# Worked trials on a nanobody: mutations at positions 33, 52, 56, 58, 96, 100, 103, 104, 105 and 107

The most distinctive feature of this site is a tryptophan on a strand of the target, with a histidine just before it and a glutamate just after. The target is an antibiotic biosynthesis monooxygenase from Sphingobacteriaceae, and the binder is a nanobody. The structures and the binding outcomes alike are computed, not measured.

Target sequence: MMIRLVKMEFEEDKVALFSSIFEKVKPMILKMDGCVDVNLHQDIKNSNIFFTISHWENEAALNVYRDSELFIKTWKKVKPLFKNKAEAWSLSS

Starting binder sequence: QVQLQESGGGLVQSGGSLRLSCAASRNISRLARSGWYRQAPGNQRELVASINKTGIESYVDSVKGRFTISRDIAENTVYLQMNSLNPEDTAVYYCKGVELVNGIISLYWGKGTQVTVSS

Predicted complex (target, then binder):
Amino acid sequence: MMIRLVKMEFEEDKVALFSSIFEKVKPMILKMDGCVDVNLHQDIKNSNIFFTISHWENEAALNVYRDSELFIKTWKKVKPLFKNKAEAWSLSS
Amino acid sequence: QVQLQESGGGLVQSGGSLRLSCAASRNISRLARSGWYRQAPGNQRELVASINKTGIESYVDSVKGRFTISRDIAENTVYLQMNSLNPEDTAVYYCKGVELVNGIISLYWGKGTQVTVSS
């Protein structure tokens, strides 16, 4: 089992746009083979900071997603909204 | 912890239909995902269809519009309705269950059921 944690910090005026994008994309991510769940969390003090927390059956499943057209297309939309470079961790559970 | 048993396979003519059943030993509403995979001789096992806890369905392109995954919570059973079958659907079909409890994923597989589609 694998946990994927992604920290993203957005320009303040882009927070609502990112939230809208994620809501539309979440069902599509959940269709990926080996995706168990994916959830968005917002920092309670710094509302421009978000984390996605997702569970994957294995690293191979995560890598298929990250190489997919879904991920590439989504990231092209989301990356310009960042205030700072995103950070990611792949964790064992 | 979860036992899965497939049934409903067999021989069918091209254009025909079959319904596969996967009976679970525990409440299937707790599974984060349930699905059907298939393996033809000489090939790797591939995803056919899956359904998650909230009802989101996924299908491989080759079966879209022909196959439907569903669940009956009361009967602890996952179904695969297969319509418009063709010989390339011939394979052993496996039921898979995925459970997420306290951050731990458990995977469960059935023993498989043969589906053979004659031309």
């Amino acid at each position: 089992m694998m946990i994927r944690l992604v920290k993203m910090e957005f320009e303040e005026d882009k927070v609502a746009l990112f939230s809208s994008i994620f809501e539309k994309v979440k069902p599509m991510i959940l269709k990926m083979d080996g995706c168990v769940d994916v959830n968005l969390h917002q920092d309670i003090k710094n509302s421009n900071i978000f984390f996605t927390i997702s569970h994957w059956e294995n690293e191979a499943a995560l890598n298929v997603y990250r190489d997919s057209e879904l991920f590439i297309k989504t990231w092209k939309k989301v990356k310009p909204l960042f205030k700072n470079k995103a950070e990611a961790w792949s964790l064992s559970s | 912890q979860v036992q899965l048993q497939e049934s409903g396979g067999g021989l069918v003519q091209s254009g025909g239909s079959l319904r596969l059943s996967c009976a679970a030993s525990r409440n299937i509403s707790r599974l984060a995902r349930s699905g059907w995979y298939r393996q033809a001789p000489g090939n790797q096992r591939e995803l056919v269809a899956s359904i998650n806890k909230t009802g989101i369905e996924s299908y491989v392109d080759s079966v879209k519009g022909r196959f439907t995954i569903s669940r009956d919570i009361a009967e602890n059973t996952v179904y695969l309705q297969m319509n418009s079958l063709n010989p390339e659907d011939t394979a052993v079909y496996y039921c898979k269950g995925v459970e997420l409890v306290n951050g731990i994923i458990s995977l469960y597989w059935g023993k498989g059921t043969q589906v053979t589609v004659s031309s």

Residues are numbered sequentially along each chain as shown, not by an antibody scheme. The tryptophan is the target's Trp56, between His55 and Glu57. In the starting model, the binder's third binding loop (CDR3) covers this strand: Ile105 rests on Met1, Val36, His55 and Trp56, while Lys96 forms a salt bridge with Glu57. The second loop (CDR2) sits over a helix of the target, where Ile56 meets Pro27, Leu30 and Lys31. Each trial below changes the running best, which at first is the starting design.

## I104V

Ile104 of the binder, in CDR3, makes only a slight contact with the target's Met1. The mutation trims it to valine, a slightly smaller greasy residue. Is the I104V variant a stronger binder?

No, it is predicted to bind about as well, and the running best stays as it was. Val104 has no steady contact with the target. Little was touched here before, which probably explains why little changes.

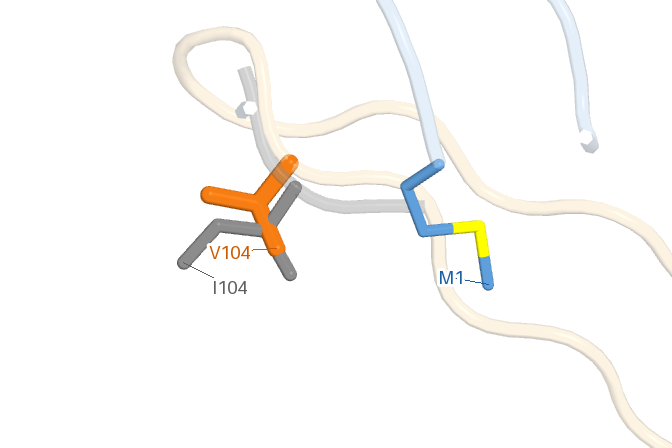
Close-up of I104V, with the old side chain in gray, the new one in orange and the target's Met1 in blue. Each close-up shows one of several predicted models, with close polar atoms joined by dashes; only those that persist from model to model count as bonds in the text.

## S58D

Ser58, in CDR2, lies against the target's Lys31, and its side chain hydrogen-bonds to that residue's backbone. The mutation puts a negatively charged aspartate there. How should the S58D variant be ranked against the running best in binding the target?

Far below it, by prediction, so the mutation is dropped. The model no longer settles on a reliable way for the two proteins to dock, so there are no new contacts to explain the fall. The positive charge of Lys31 might have seemed inviting, but it evidently does not rescue the variant.

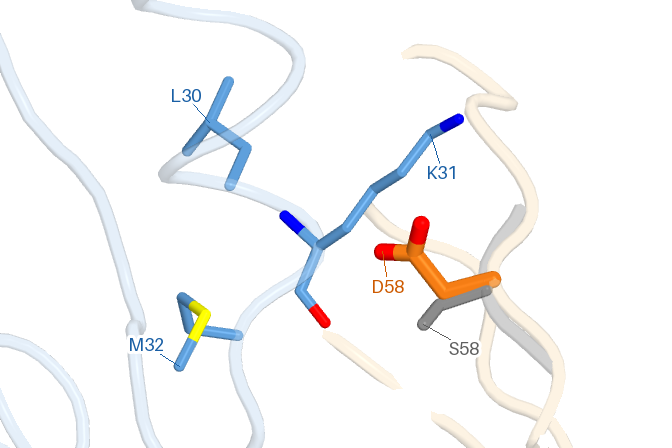
Close-up of S58D, the variant laid onto the earlier design's pose, with the target's Leu30, Lys31 and Met32.

## G103N

Gly103, in CDR3, has no side chain and only grazes the target's Ser93. The mutation gives it the polar side chain of asparagine. Would you expect G103N to destabilise the binder–target complex?

No, the complex is predicted to be more stable, and G103N joins the running best. Asn103 now rests on the target's Ile3 and hydrogen-bonds to His55. The likely reason is that a side chain now fills a place where glycine offered almost nothing.

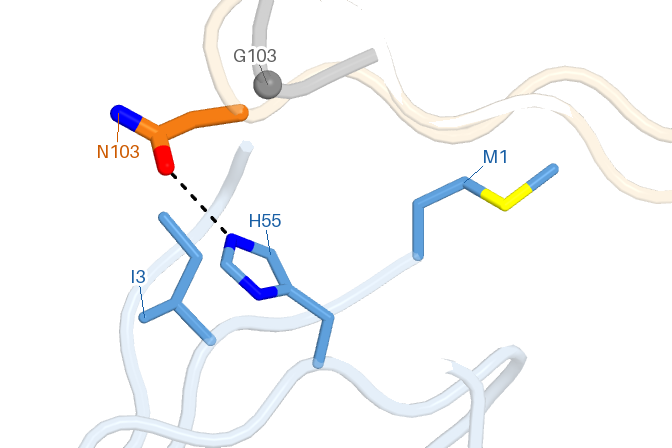
Close-up of G103N, with the target's Met1, Ile3 and His55.

## I56V

In the running best, Ile56 of CDR2 rests on Pro27 and Lys31 of the target's helix. Valine keeps the greasy character but is one carbon shorter. With the I56V variant, does the binder become less sticky toward the target?

Yes, it is predicted to be less sticky, and the running best keeps Ile56. Val56 still meets Lys31 but loses Pro27, plausibly because the smaller side chain covers less of the helix.

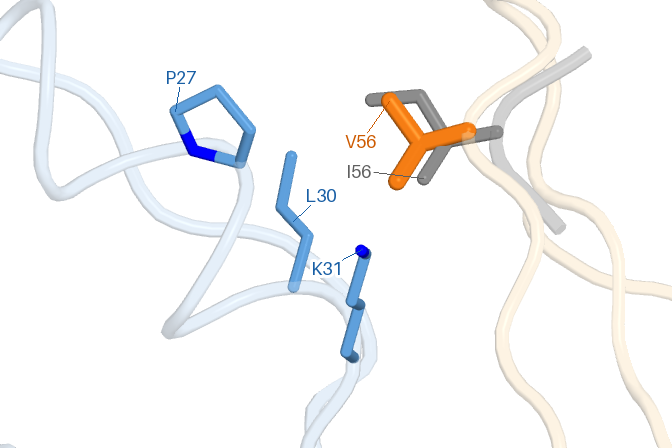
Close-up of I56V, with the target's Pro27, Leu30 and Lys31.

## L100I

Leu100, in CDR3, nestles against the target's Val36 and His55. Isoleucine has the same number of atoms but branches closer to the backbone. After L100I, how well does this binder bind?

Probably much less well than before, so Leu100 stays. The model finds no dependable docked arrangement, and so no contacts to compare. Since size and greasiness barely change, the side chain's shape is the likeliest culprit.

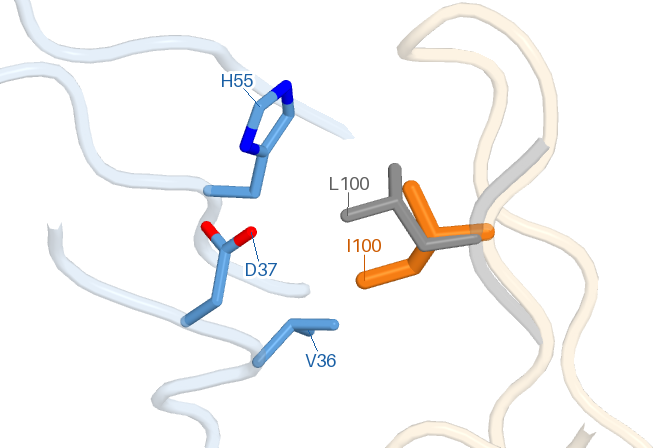
Close-up of L100I, the variant laid onto the earlier design's pose, with the target's Val36, Asp37 and His55.

## K96Y and I105L

Two CDR3 residues change together. Lys96, which has a salt bridge with the target's Glu57, becomes an uncharged tyrosine. Ile105, which covers Met1, Val36, His55 and Trp56, becomes leucine. How would binding to the target shift if the binder took on both mutations?

It would likely weaken a great deal, and neither mutation is kept. Confidence in the docked pose is lost. Tyrosine cannot replace the lysine's charge opposite Glu57, which may contribute, but this trial cannot divide the blame between the two.

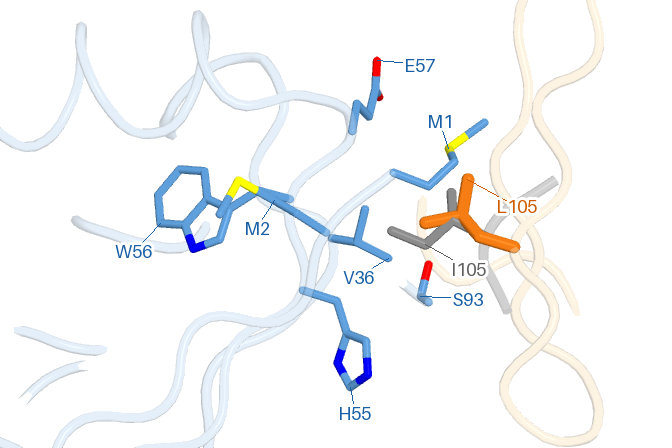
Close-up of I105L, the variant laid onto the earlier design's pose, with the target's Met1, Met2, Val36, His55, Trp56, Glu57 and Ser93.

## N52G and L107D

Asn52, in CDR2, just brushes the target's Leu30, and glycine removes its side chain. Leu107, in CDR3, lies against Glu57, and aspartate replaces its greasy side chain with a negative charge. Is the variant carrying both a stronger binder?

No, it is predicted to be a far weaker one, and the running best is unchanged. Again the model gives no trustworthy pose. Asp107 would bring a negative charge close to the negative Glu57, a plausible source of repulsion, though the pair was never separated.

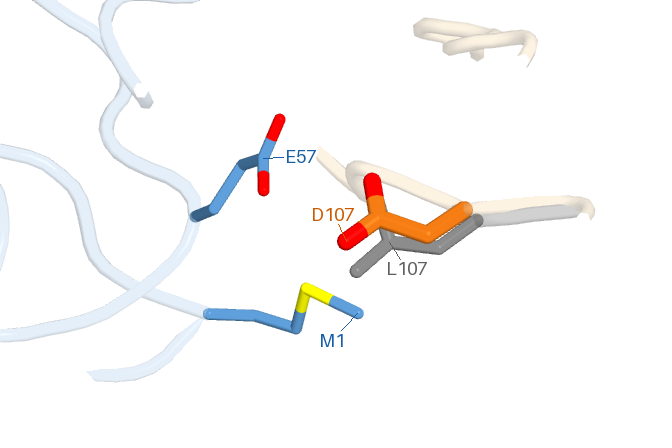
Close-up of L107D, the variant laid onto the earlier design's pose, with the target's Met1 and Glu57.

## N103H

Asn103, carried in the running best, rests on the target's Ile3 and hydrogen-bonds to His55. Histidine is also polar, but larger and aromatic. How should the N103H variant be ranked against the running best?

About level with it, by prediction, so Asn103 stays. His103 keeps both of those interactions, also lies against His55, and adds a hydrogen bond from its own backbone to Ser93. The extra contacts bring no clear predicted gain, and the model does not show why.

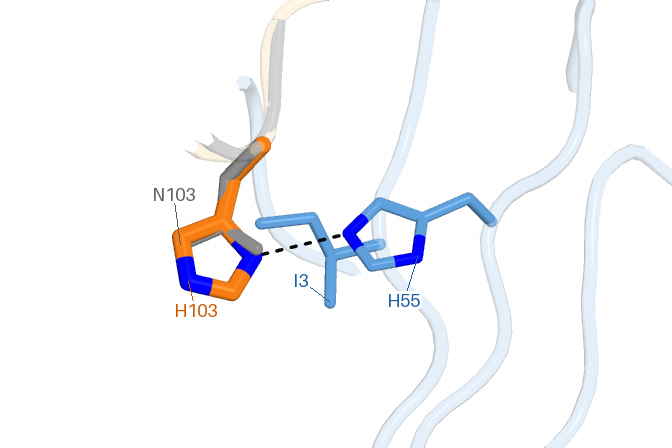
Close-up of N103H, with the target's Ile3 and His55.

## S58Y and L107N

Ser58 still rests on the target's Lys31 and hydrogen-bonds to its backbone; tyrosine is far bulkier. Leu107 still lies against Glu57; asparagine is polar. Would you expect the two mutations together to destabilise the complex?

Yes, the complex is likely to be strongly destabilised, and both mutations are dropped. No reliable pose emerges. Crowding at position 58 and lost greasy surface at 107 are both possible reasons, and this trial cannot tell them apart.

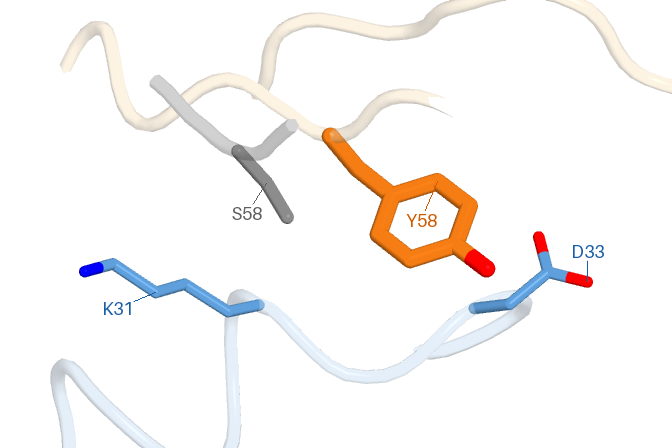
Close-up of S58Y, with the target's Lys31 and Asp33.

## K96R

Lys96 holds its salt bridge with the target's Glu57. Arginine carries the same positive charge on a larger side chain. With the K96R variant, does the binder become less sticky toward the target?

Yes, much less sticky, according to the prediction, and Lys96 remains. The model cannot place the variant with confidence. Because the charge is preserved, charge alone is evidently not enough here; the larger side chain may fit poorly.

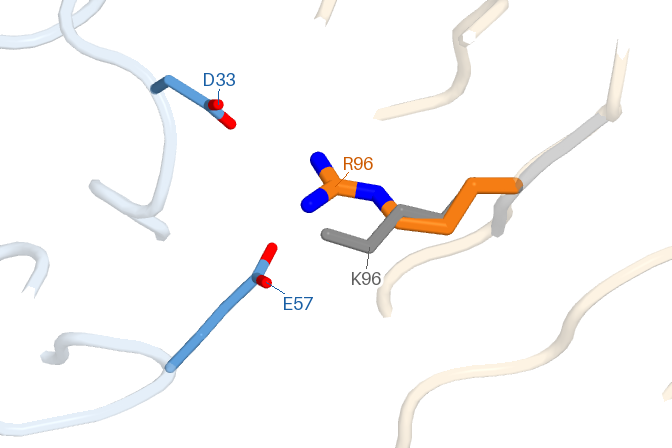
Close-up of K96R, the variant laid onto the earlier design's pose, with the target's Asp33 and Glu57.

## I56D

Ile56 rests on the target's Pro27 and Lys31. Aspartate swaps its greasy surface for a negative charge. After I56D, how well does this binder bind?

Probably much less well than before, so the running best stands. Asp56 only skims Lys31 and misses Pro27. A charged side chain is a poor partner for the greasy part of this surface, and the nearby lysine does not appear to make up for that.

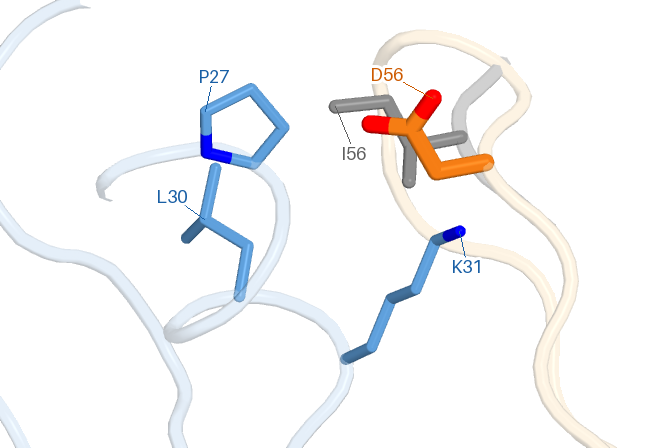
Close-up of I56D, with the target's Pro27, Leu30 and Lys31.

## I105N

Ile105 touches more of the target than any other CDR3 residue: Met1, Val36, His55 and Trp56. Asparagine is smaller and polar. How would binding shift if the binder took on I105N?

It would likely weaken severely, and Ile105 is kept. The docked pose is no longer dependable. A polar side chain in the middle of a largely greasy contact is the probable cause.

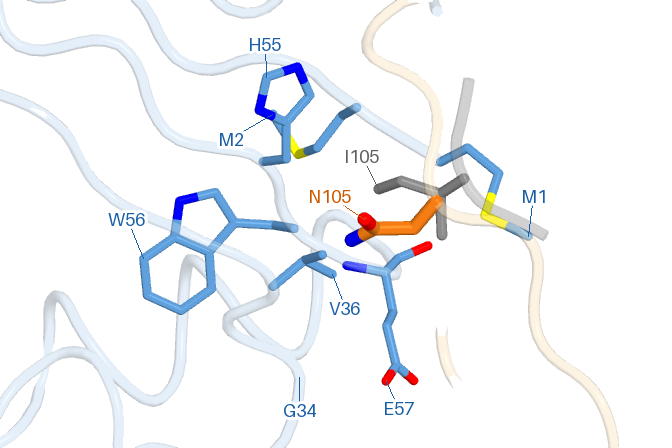
Close-up of I105N, the variant laid onto the earlier design's pose, with the target's Met1, Met2, Gly34, Val36, His55, Trp56 and Glu57.

## S58A

Ser58 rests on the target's Lys31 and hydrogen-bonds to its backbone. Alanine is about as small but cannot make that side-chain bond. Is the S58A variant a stronger binder?

Yes, it is predicted to be stronger, and S58A joins the running best. Ala58 still lies against Lys31, though the hydrogen bond is gone. Perhaps a small nonpolar residue suits this close contact better than a polar one.

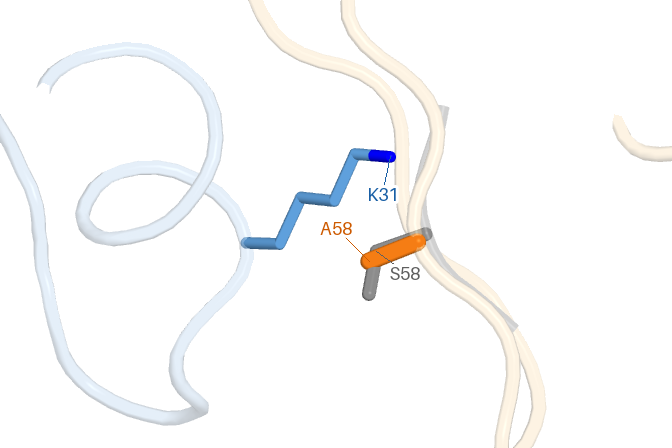
Close-up of S58A, with the target's Lys31.

## N103L and L107R

Asn103 now rests on the target's Ile3, hydrogen-bonds to His55 and makes a backbone hydrogen bond to Ser93; leucine would be greasy there. Leu107 lies against Met1 and Glu57; arginine would bring a positive charge. How should the double variant be ranked against the running best?

Far below it, by prediction, and neither mutation is kept. Arg107 does gain a salt bridge with Glu57 and a hydrogen bond to its backbone, but loses Met1. Leu103 meets His55 and keeps the backbone bond to Ser93, but gives up Ile3 and the hydrogen bond to His55. Nearby, Ile105 also loses its contact with His55. The new salt bridge apparently does not offset these losses, whose separate shares are unknown.

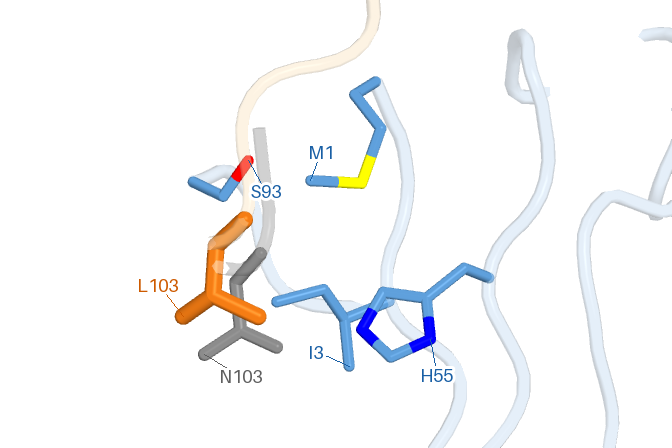
Close-up of N103L, with the target's Met1, Ile3, His55 and Ser93.

## I56V, with Ala58 in place

The same mutation returns on the updated running best, where Ile56 reaches the target's Pro27, Leu30 and Lys31. Would you expect I56V to destabilise the complex here?

Yes, the complex is likely to be less stable, and Ile56 stays. Val56 keeps Leu30 and Lys31 but loses Pro27. As before, the shorter side chain probably gives up useful cover on the helix.

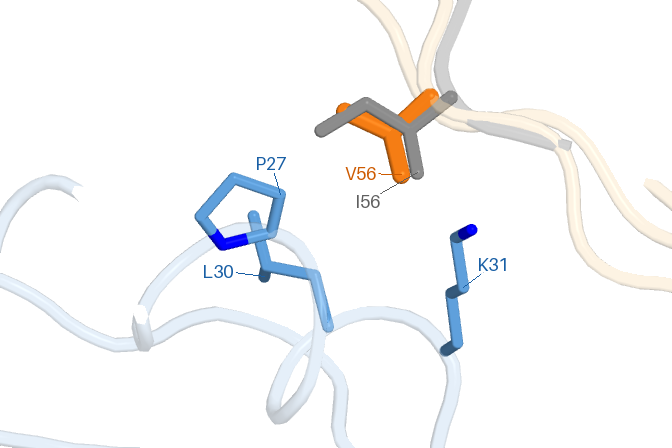
Close-up of I56V beside Ala58, with the target's Pro27, Leu30 and Lys31.

## N52H

Asn52 barely meets the target's Leu30. Histidine offers a larger, aromatic side chain that is still polar. With the N52H variant, does the binder become less sticky toward the target?

No, it is predicted to become stickier, and N52H joins the running best. His52 rests on Leu30, while its side chain hydrogen-bonds to the backbone of Val36 and also to Asp37. The binder's neighbouring Lys53 gains a salt bridge with Asp37. A larger side chain that can both cover and hydrogen-bond probably accounts for much of this.

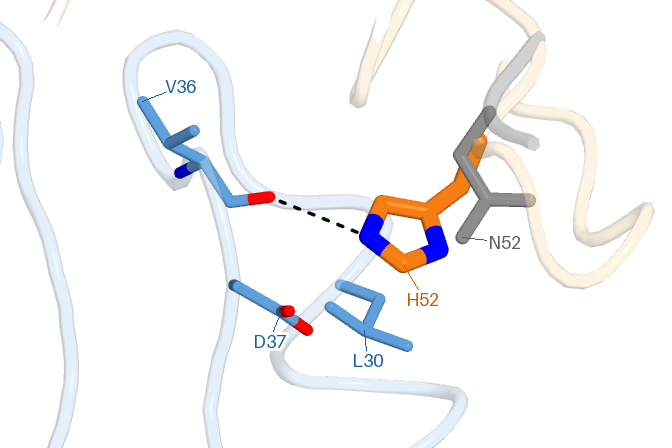
Close-up of N52H, with the target's Leu30, Val36 and Asp37.

## I56F

Ile56 rests on the target's Pro27, Leu30 and Lys31. Phenylalanine is greasy too, but larger, flat and aromatic. After I56F, how well does this binder bind?

Probably much less well than before, so Ile56 remains. Phe56 keeps Pro27 but loses Leu30 and Lys31, and His52 loses its hydrogen bond to Asp37. The bulky ring probably fits poorly here.

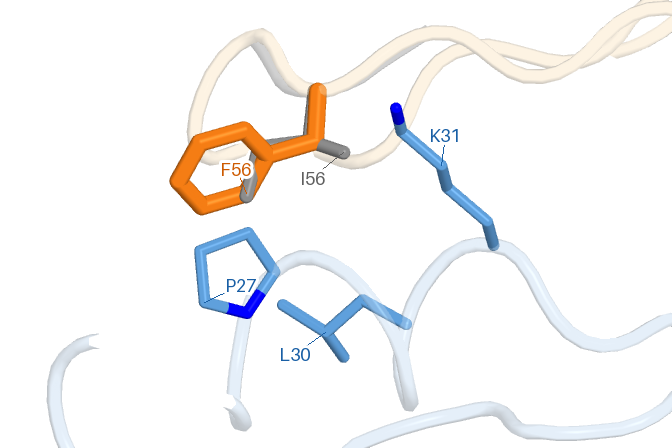
Close-up of I56F, with the target's Pro27, Leu30 and Lys31.

## R33K and I56V

Arg33, in the first binding loop (CDR1), hydrogen-bonds through its side chain to the backbone of the target's Leu30 and Cys35; lysine is also positively charged but slimmer. Ile56, still touching Pro27, Leu30 and Lys31, becomes valine alongside it. How would binding shift if the binder took on both?

It would probably strengthen, and both mutations join the running best. Lys33 bonds to the backbone of Leu30, Met32 and Cys35, one more than before. Val56 this time keeps all three helix contacts. The added bond may help, but R33K was never tried alone, so the gain belongs to the pair.

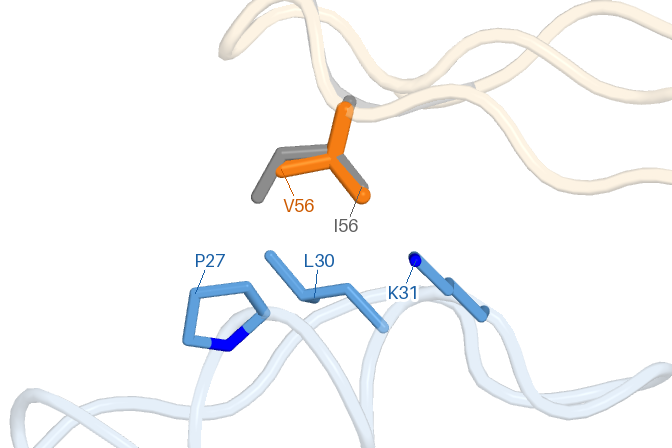
Close-up of I56V, made together with R33K, with the target's Pro27, Leu30 and Lys31.

## The best design

The last running best is the overall best. It carries R33K, N52H, I56V, S58A and G103N, and is predicted to bind far better than the starting design. In its model His52 no longer bonds to Asp37, but Lys53 keeps its salt bridge there.

Final binder sequence: QVQLQESGGGLVQSGGSLRLSCAASRNISRLAKSGWYRQAPGNQRELVASIHKTGVEAYVDSVKGRFTISRDIAENTVYLQMNSLNPEDTAVYYCKGVELVNNIISLYWGKGTQVTVSS

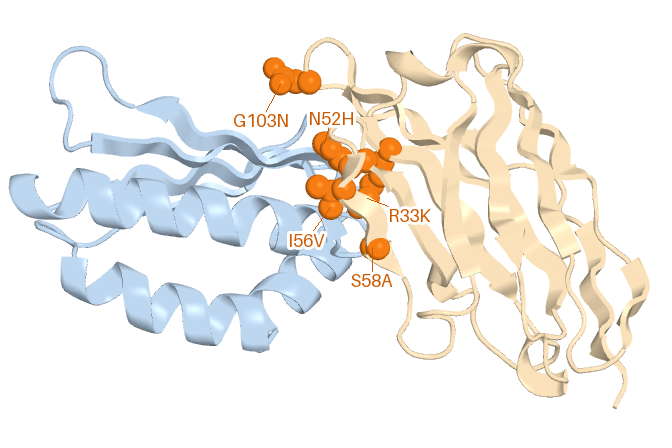
The whole final complex, target in pale blue and binder in pale orange, with the side chains that differ from the start as orange spheres.

## What this target wants from a binder

Over the target's strand, the predictions favor a precise greasy surface. Leucine at 100 and isoleucine at 105 carry it: L100I and I105N are each costly alone, while I105L was tried only beside K96Y. Leucine at 107 also looks worth keeping, though each of its replacements came with another mutation.

Opposite Glu57, position 96 favors lysine specifically, since even arginine is predicted to do badly. At 103, a polar side chain that reaches Ile3 and His55 is favored over glycine, and asparagine and histidine do about equally well. Position 104 tolerates a small trim.

Over the helix, position 56 needs a compact, greasy side chain that reaches Pro27, Leu30 and Lys31. Aspartate and phenylalanine are best avoided. Valine is predicted to be weaker than isoleucine on its own, yet is part of a better design beside Lys33. Position 58 favors a small, uncharged residue, alanine over serine. Position 52 favors histidine, which covers Leu30 and hydrogen-bonds to the backbone of Val36. Lysine at 33 is promising for its bonds to the target's backbone, but remains untested by itself.

The broader lesson is to look past charge matching: a new salt bridge did not save one variant, and losing a hydrogen bond did not harm another. In these predictions, fit matters at least as much.